A three-helix minibinder against an Rrf2 family regulator

A phenylalanine on a helix near the C-terminus offered an aromatic landmark at one end of the site. The target, an Rrf2 family transcriptional regulator from Eubacteriaceae, was paired with a 66-residue minibinder. The structures and outcomes described here were computed, by predicting each complex and evaluating its interface, and none was measured.

Target sequence: MRLSTKGRYGVMAMLQLAMHYDQGTTSLKDIARQMDYSDAYLEQLFALLKKERLITSHRGPKGGYRLSKEPHGITVGEIIRALEGPIEFSTCVGGSESVPCDRSPHCVTKDLWEQINDSINSVIDHVTLGDLMDKNKNFKQQGKRS

Starting binder: SDEDERYIKRKLEELERRLDRDDIDDEEFIRELVYIMLDAIVLDIFDIFEDAYGELMEKFVKRFAA

Backbone model:
Amino acid sequence: MRLSTKGRYGVMAMLQLAMHYDQGTTSLKDIARQMDYSDAYLEQLFALLKKERLITSHRGPKGGYRLSKEPHGITVGEIIRALEGPIEFSTCVGGSESVPCDRSPHCVTKDLWEQINDSINSVIDHVTLGDLMDKNKNFKQQGKRS
Amino acid sequence: SDEDERYIKRKLEELERRLDRDDIDDEEFIRELVYIMLDAIVLDIFDIFEDAYGELMEKFVKRFAA
Repeated sequence: MRLSTKGRYGVMAMLQLAMHYDQGTTSLKDIARQMDYSDAYLEQLFALLKKERLITSHRGPKGGYRLSKEPHGITVGEIIRALEGPIEFSTCVGGSESVPCDRSPHCVTKDLWEQINDSINSVIDHVTLGDLMDKNKNFKQQGKRS
Repeated sequence: SDEDERYIKRKLEELERRLDRDDIDDEEFIRELVYIMLDAIVLDIFDIFEDAYGELMEKFVKRFAA
């Protein structure tokens, strides 16, 4: 499996919301500017995330978006599935231009791809957005990175 | 940053060496690979991970697809 631009950008956008969770809402335009995303693209991501109840929208002059629950209550797996749908491997050799193997039960590597998929899902279903915040803080503390 | 890129490259190289030496099981390999991916996302240098991912995964799959 490869993480698409949509999944990666969605995780990064959610990380921005997580960092501001205790400070209330963040406007879509502020997030888009900070991340250098188009407003339209970020709206598409947020519509999917809102549909899955991972974020809420708020009206008013101080309106914007906020996580629906604390960052440690949201897994990376939930975010990716909201944006990409169910995760499935499509071929016996990743990136193959041949016909996808997802409907080919006679494929000799099917059991291996299922094990790979299960392992990936197990990892991302146990890593929270709060864990990513902690990683971000640790990276900033370790170095004099600009 | 250059330090971040070197960090990710070093972790990917260490993982590849463990795979080459048969010093890592399948679950641990996938777990380490995903953690490196998440580090690259947080550091905003996913392109470094993506450049290495394809070849590393092909090597991993070849060990069990033959």

That phenylalanine, the target's F139, met the binder's Y7, D39, V42 and L43. The binder's second helix lay along the target's S119, I120, V123 and V127, while its third reached from the target's N-terminus to L112 and I116. Each round made substitutions in the running best, initially the starting binder, and was compared with it.

Round 1 introduced L43M+F60K, and predicted binding was weaker. Methionine preserved the second helix's contact with the target's F139, although the binder's V42 lost its own. On the third helix, F60 had rested against the target's I116, whereas lysine found no lasting partner. Removing a ring from a hydrophobic patch was a plausible cost.

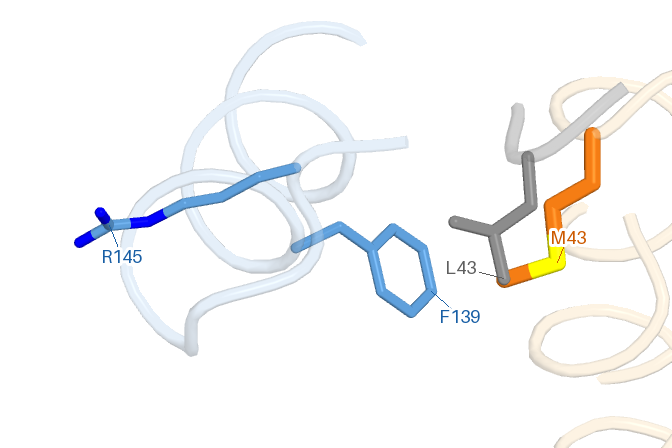
L43M is shown with the target's F139 and R145, with the old side chain gray, the new one orange and target residues blue. Each close-up shows one of several predicted models, with close polar atoms joined by dashes; a bond that most other predictions lack is treated as absent in the text.

With E27R+D44G in round 2, the modelled interface improved. Neither acidic residue had made a steady contact, nor did the new loop glycine, but arginine on the second helix grazed the target's S119 and S122. Nearby, the binder's R31 gained a hydrogen bond to the target's S122, and I30 reached the target's I116. This end of the helix may have seated better. Both substitutions entered the running best.

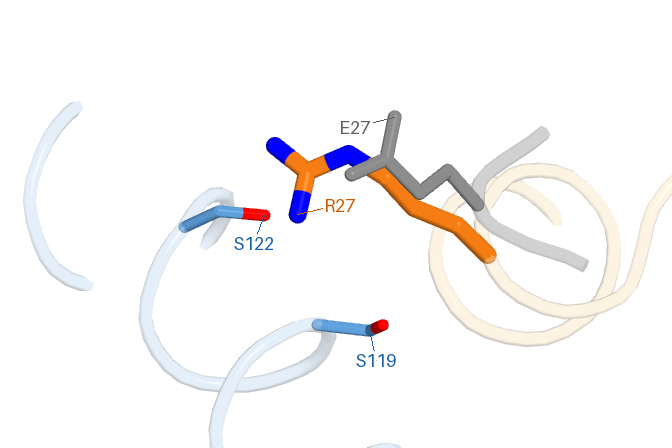
E27R is shown with the target's S119 and S122.

I30V+K62R, in round 3, left predicted binding about the same and was not kept. The shorter valine still met the target's I116 and S119 but fell short of I120, apparently a tolerable loss. Position 62, on the third helix, engaged the target with neither side chain.

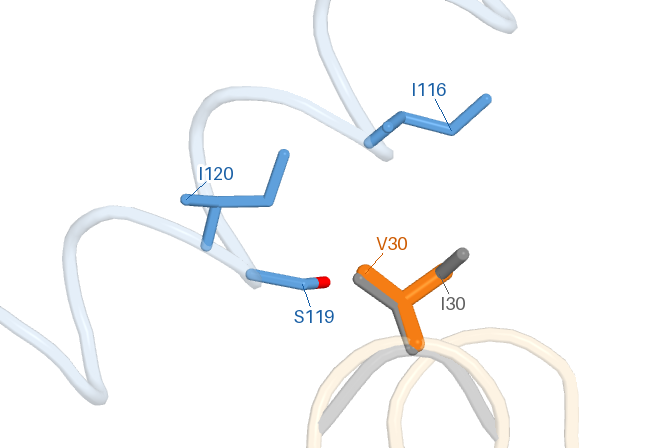
I30V is shown with the target's I116, S119 and I120.

Round 4 tried F60R+F64Y, and the modelled interface deteriorated. The two phenylalanines had covered the target's I116 and L112, respectively. Neither replacement held a contact, and the binder's V61 also came away from L112. As in round 1, added polarity seemed a poor match for this aliphatic surface.

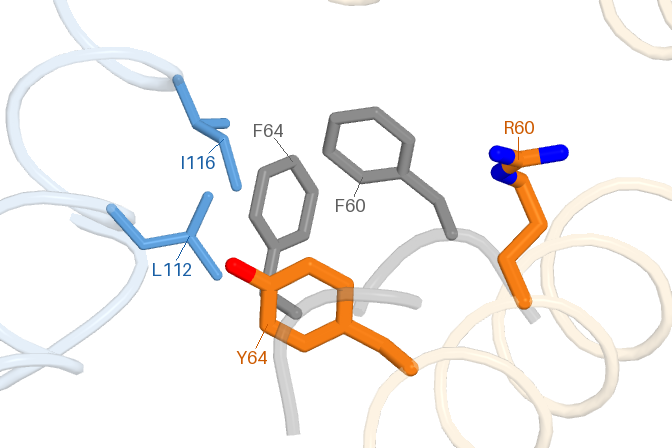
F60R+F64Y is shown with the target's L112 and I116.

After Y7N+R27H in round 5, predicted binding was weaker. Asparagine on the first helix gave up the tyrosine's contact with the target's F139. Histidine brushed the target's S122 and V123, where arginine had brushed S119 and S122, and the contacts that the binder's I30 and R31 had gained in round 2 disappeared. Either end of the site could have been responsible.

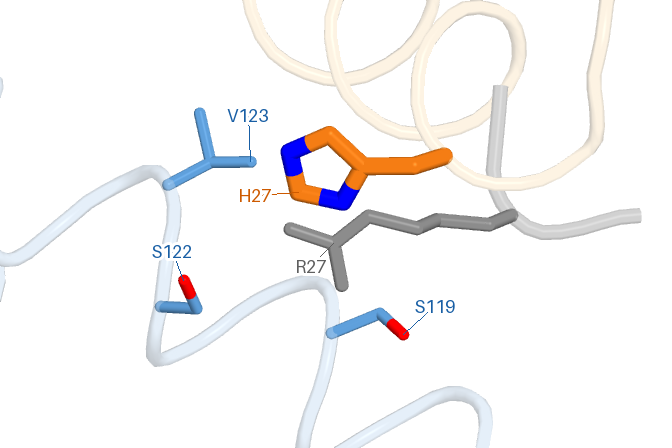
R27H is shown with the target's S119, S122 and V123.

Round 6 brought L43R+M57N, and the modelled interface deteriorated sharply, to the point that the binder could not be placed reliably. L43 had lain against the target's F139, and M57, on the third helix, had lightly met the target's W113 and I116. Both substitutions put polar groups beside hydrophobic residues, a possible cause that no new contacts were available to confirm.

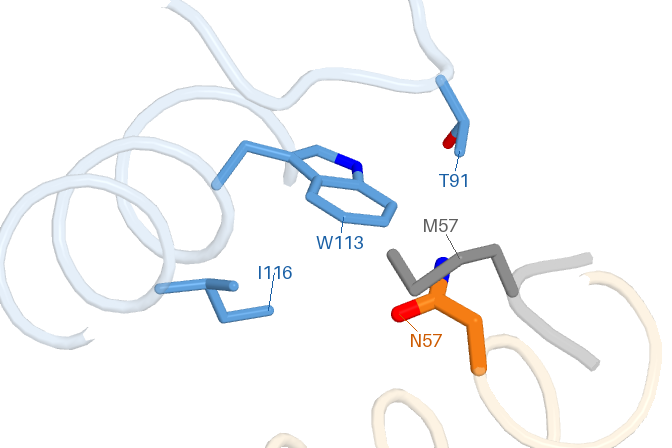
M57N is shown with the target's T91, W113 and I116.

For F46Y+V61I in round 7, predicted binding was essentially unchanged, and the running best stood. Tyrosine lay against the target's R8 as phenylalanine had, and isoleucine kept valine's contacts with the target's L112 and W113. A salt bridge from the binder's E50 to the target's R2 brought no evident net benefit.

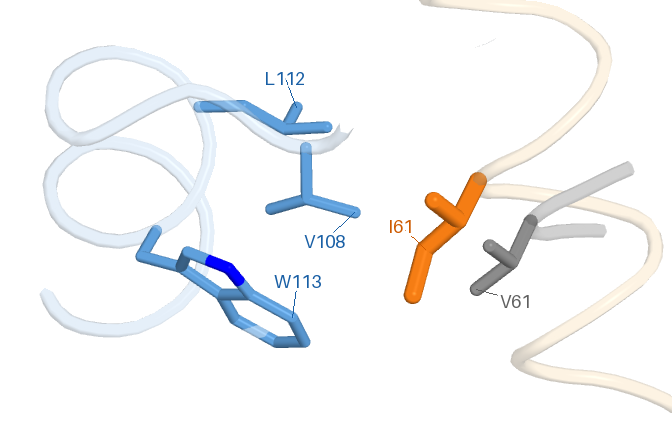
V61I is shown with the target's V108, L112 and W113.

Round 8 tested M37Q+E58N, which left the modelled interface on a par with the running best and was set aside. Methionine had leaned on the target's L3, whereas glutamine hydrogen-bonded to that residue's backbone and touched R2. The binder's Y53 meanwhile lost its hydrogen bond to the backbone of the target's M1, so gains and losses may have cancelled. Position 58 stayed out of contact.

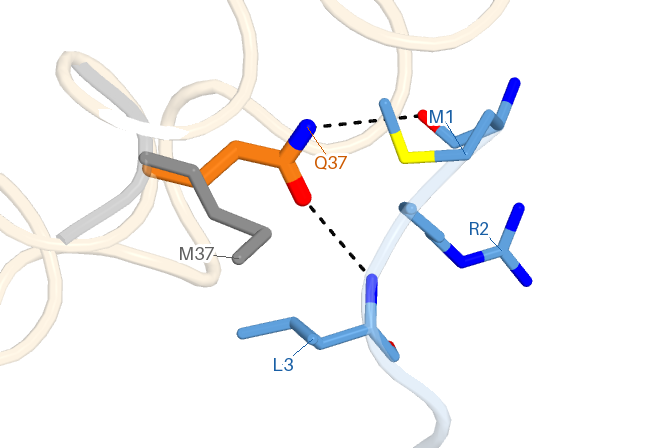
M37Q is shown with the target's M1, R2 and L3.

D39N+F49L followed in round 9, and predicted binding was much weaker. Aspartate on the second helix had formed a salt bridge with the target's K135 and touched F139, while the neutral asparagine merely rested against K135. The binder's R31 also lost its hydrogen bond. Since neither residue at position 49 had a steady partner, the missing charge was the likelier explanation, though an effect on the binder's fold remained possible.

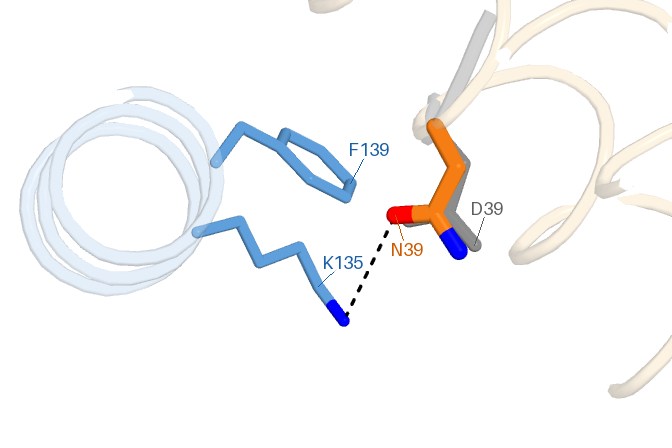
D39N is shown with the target's K135 and F139.

In round 10, R31K+I41L made no appreciable difference to the modelled interface and was not carried forward. Lysine stayed against the target's V123 but lacked arginine's hydrogen bond to S122. On the same helix, isoleucine had only skimmed the target's L3, V11 and M12, whereas leucine settled against R8, V11 and M12. Better packing may have offset the lost bond.

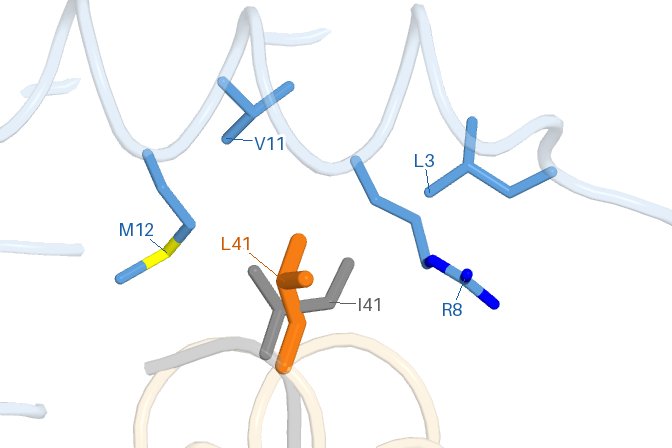
I41L is shown with the target's L3, R8, V11 and M12.

Round 11 combined Y7R+R31H, and predicted binding was weaker. Histidine retained both the hydrogen bond to the target's S122 and the contact with V123, and added S119. Arginine at position 7 left the target's F139 for a hydrogen bond to Q142. The lost aromatic contact was therefore the more obvious suspect.

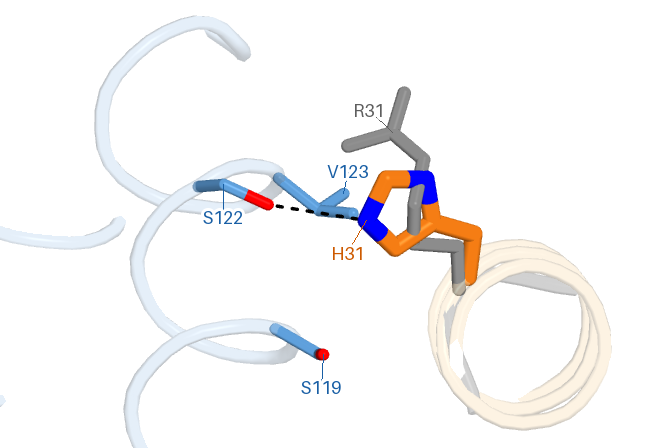
R31H is shown with the target's S119, S122 and V123.

When round 12 introduced E3Y+I41L, the modelled interface improved. Leucine again fitted against the target's R8, V11 and M12, this time with the binder's R31 retained. Branching farther from the backbone may have suited it to this pocket. The contacts suggested no benefit from the first-helix tyrosine, which found no partner where glutamate had touched the target's K144 and paired with R145. The two substitutions joined the running best together.

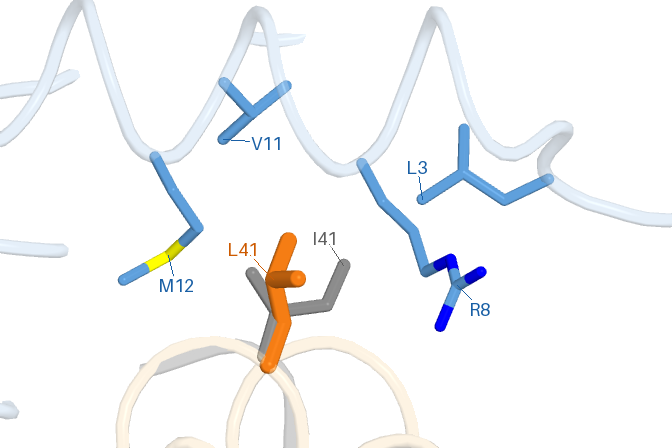
I41L is shown with the target's L3, R8, V11 and M12.

Y7H+F46I, in round 13, gave weaker predicted binding. Histidine made only glancing contact with the target's F139, and isoleucine kept the target's R8 but lost L3. The binder's R31 no longer bonded to the target's S122. Both smaller side chains probably covered less surface than the rings they replaced.

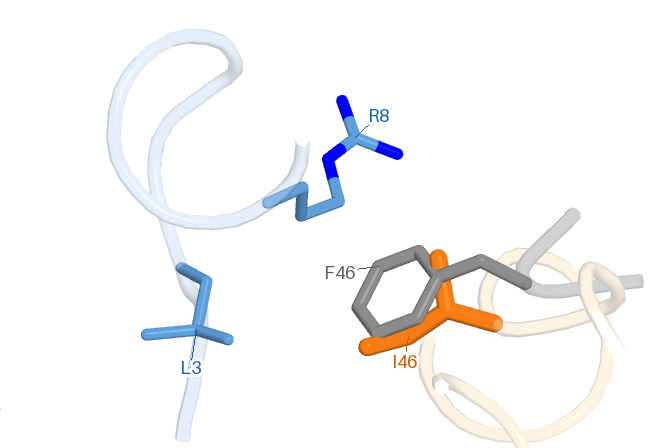
F46I is shown with the target's L3 and R8.

Round 14 made L41V+E50R, and the modelled interface deteriorated markedly. Valine kept the target's R8 and M12 but no longer reached V11. Glutamate on the third helix had sat loosely by the target's R2, L3 and R8, and its replacement put a positive charge close to R8. Repulsion and an underfilled pocket could both have contributed.

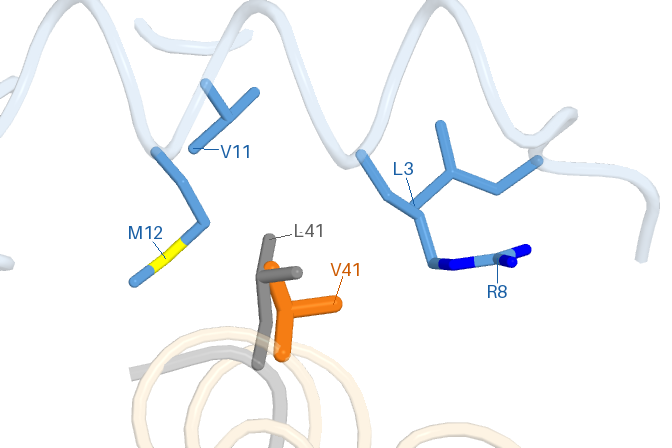
L41V is shown with the target's L3, R8, V11 and M12.

With I30K+V34Y in round 15, predicted binding was far weaker, and no dependable arrangement of the complex emerged. I30 had nestled against the target's I116, S119 and I120, and V34 against I120 and V123. A buried charge and a bulky ring would each be hard to accommodate between closely fitted helices.

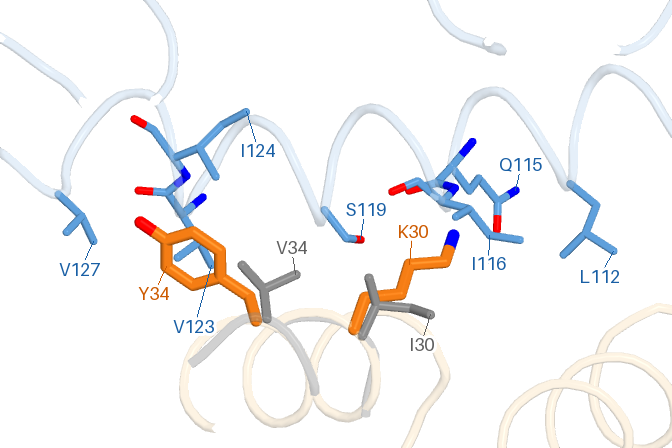
I30K+V34Y, laid onto the earlier design's pose, is shown with the target's L112, Q115, I116, S119, V123, I124 and V127.

Round 16 tried D39E+L41I, and the modelled interface deteriorated greatly. Glutamate preserved the salt bridge to the target's K135 and the contact with F139, so charge alone did not explain the result. Isoleucine lost the target's V11, while the binder's R31, V42 and F46 lost the target's S122, K135 and L3, respectively. The longer acid or the reshaped pocket residue may have shifted the helix.

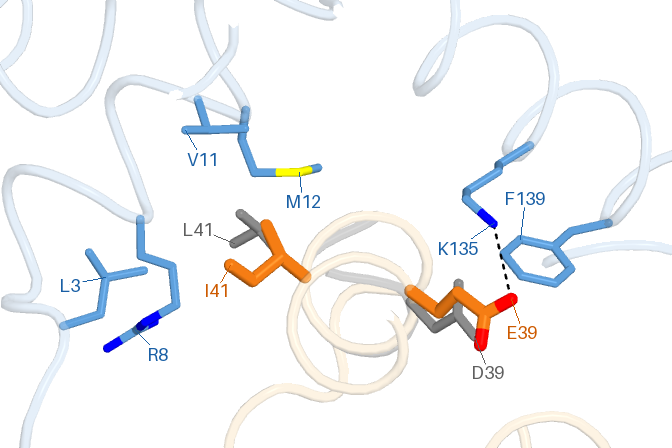
D39E+L41I is shown with the target's L3, R8, V11, M12, K135 and F139.

In round 17, V42Y+E50R made predicted binding much weaker, leaving the binder's position uncertain. Valine had been enclosed by the target's L132, K135, N136 and F139, a space probably too tight for tyrosine. However, E50R had also accompanied the large decline in round 14, so crowding could not be separated from charge repulsion.

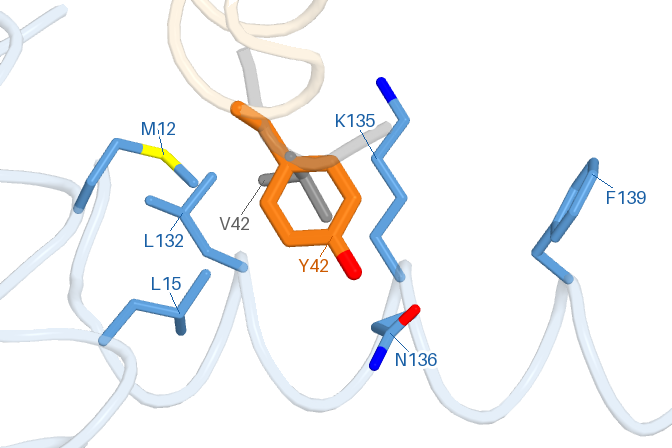
V42Y is shown with the target's M12, L15, L132, K135, N136 and F139.

The best design overall was that of round 12, carrying E3Y+E27R+I41L+D44G. Its interface was modelled with confidence, and its predicted binding was stronger than that of the starting binder.

Final binder: SDYDERYIKRKLEELERRLDRDDIDDREFIRELVYIMLDALVLGIFDIFEDAYGELMEKFVKRFAA

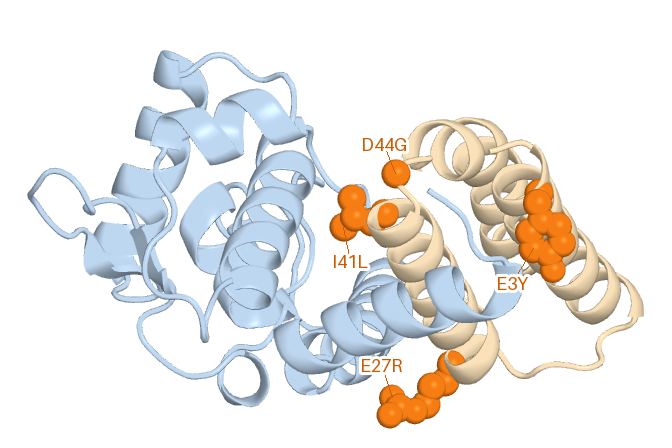
The whole final complex is shown with the target pale blue, the binder pale orange and the side chains that differ from the start as orange spheres.

Because substitutions came in pairs, the preferences of single positions remained inferences. The predictions favored an aliphatic face on the binder's second helix: isoleucine or valine at 30, compact valines at 34 and 42, and leucine at 41 to reach the target's V11 and M12. Around the target's F139 they favored the binder's Y7 and L43, with the short acid D39 pairing with the target's K135. Arginines at binder positions 27 and 31 suited the polar edge at the target's S122.

On the third helix, the predictions favored an aromatic residue at 46 against the target's R8, and hydrophobic M57, F60 and F64 over the target's I116 and L112. They argued against charged or polar groups on that patch, bulk or charge between the closely fitted helices, and a positive residue at binder position 50 facing the target's R8.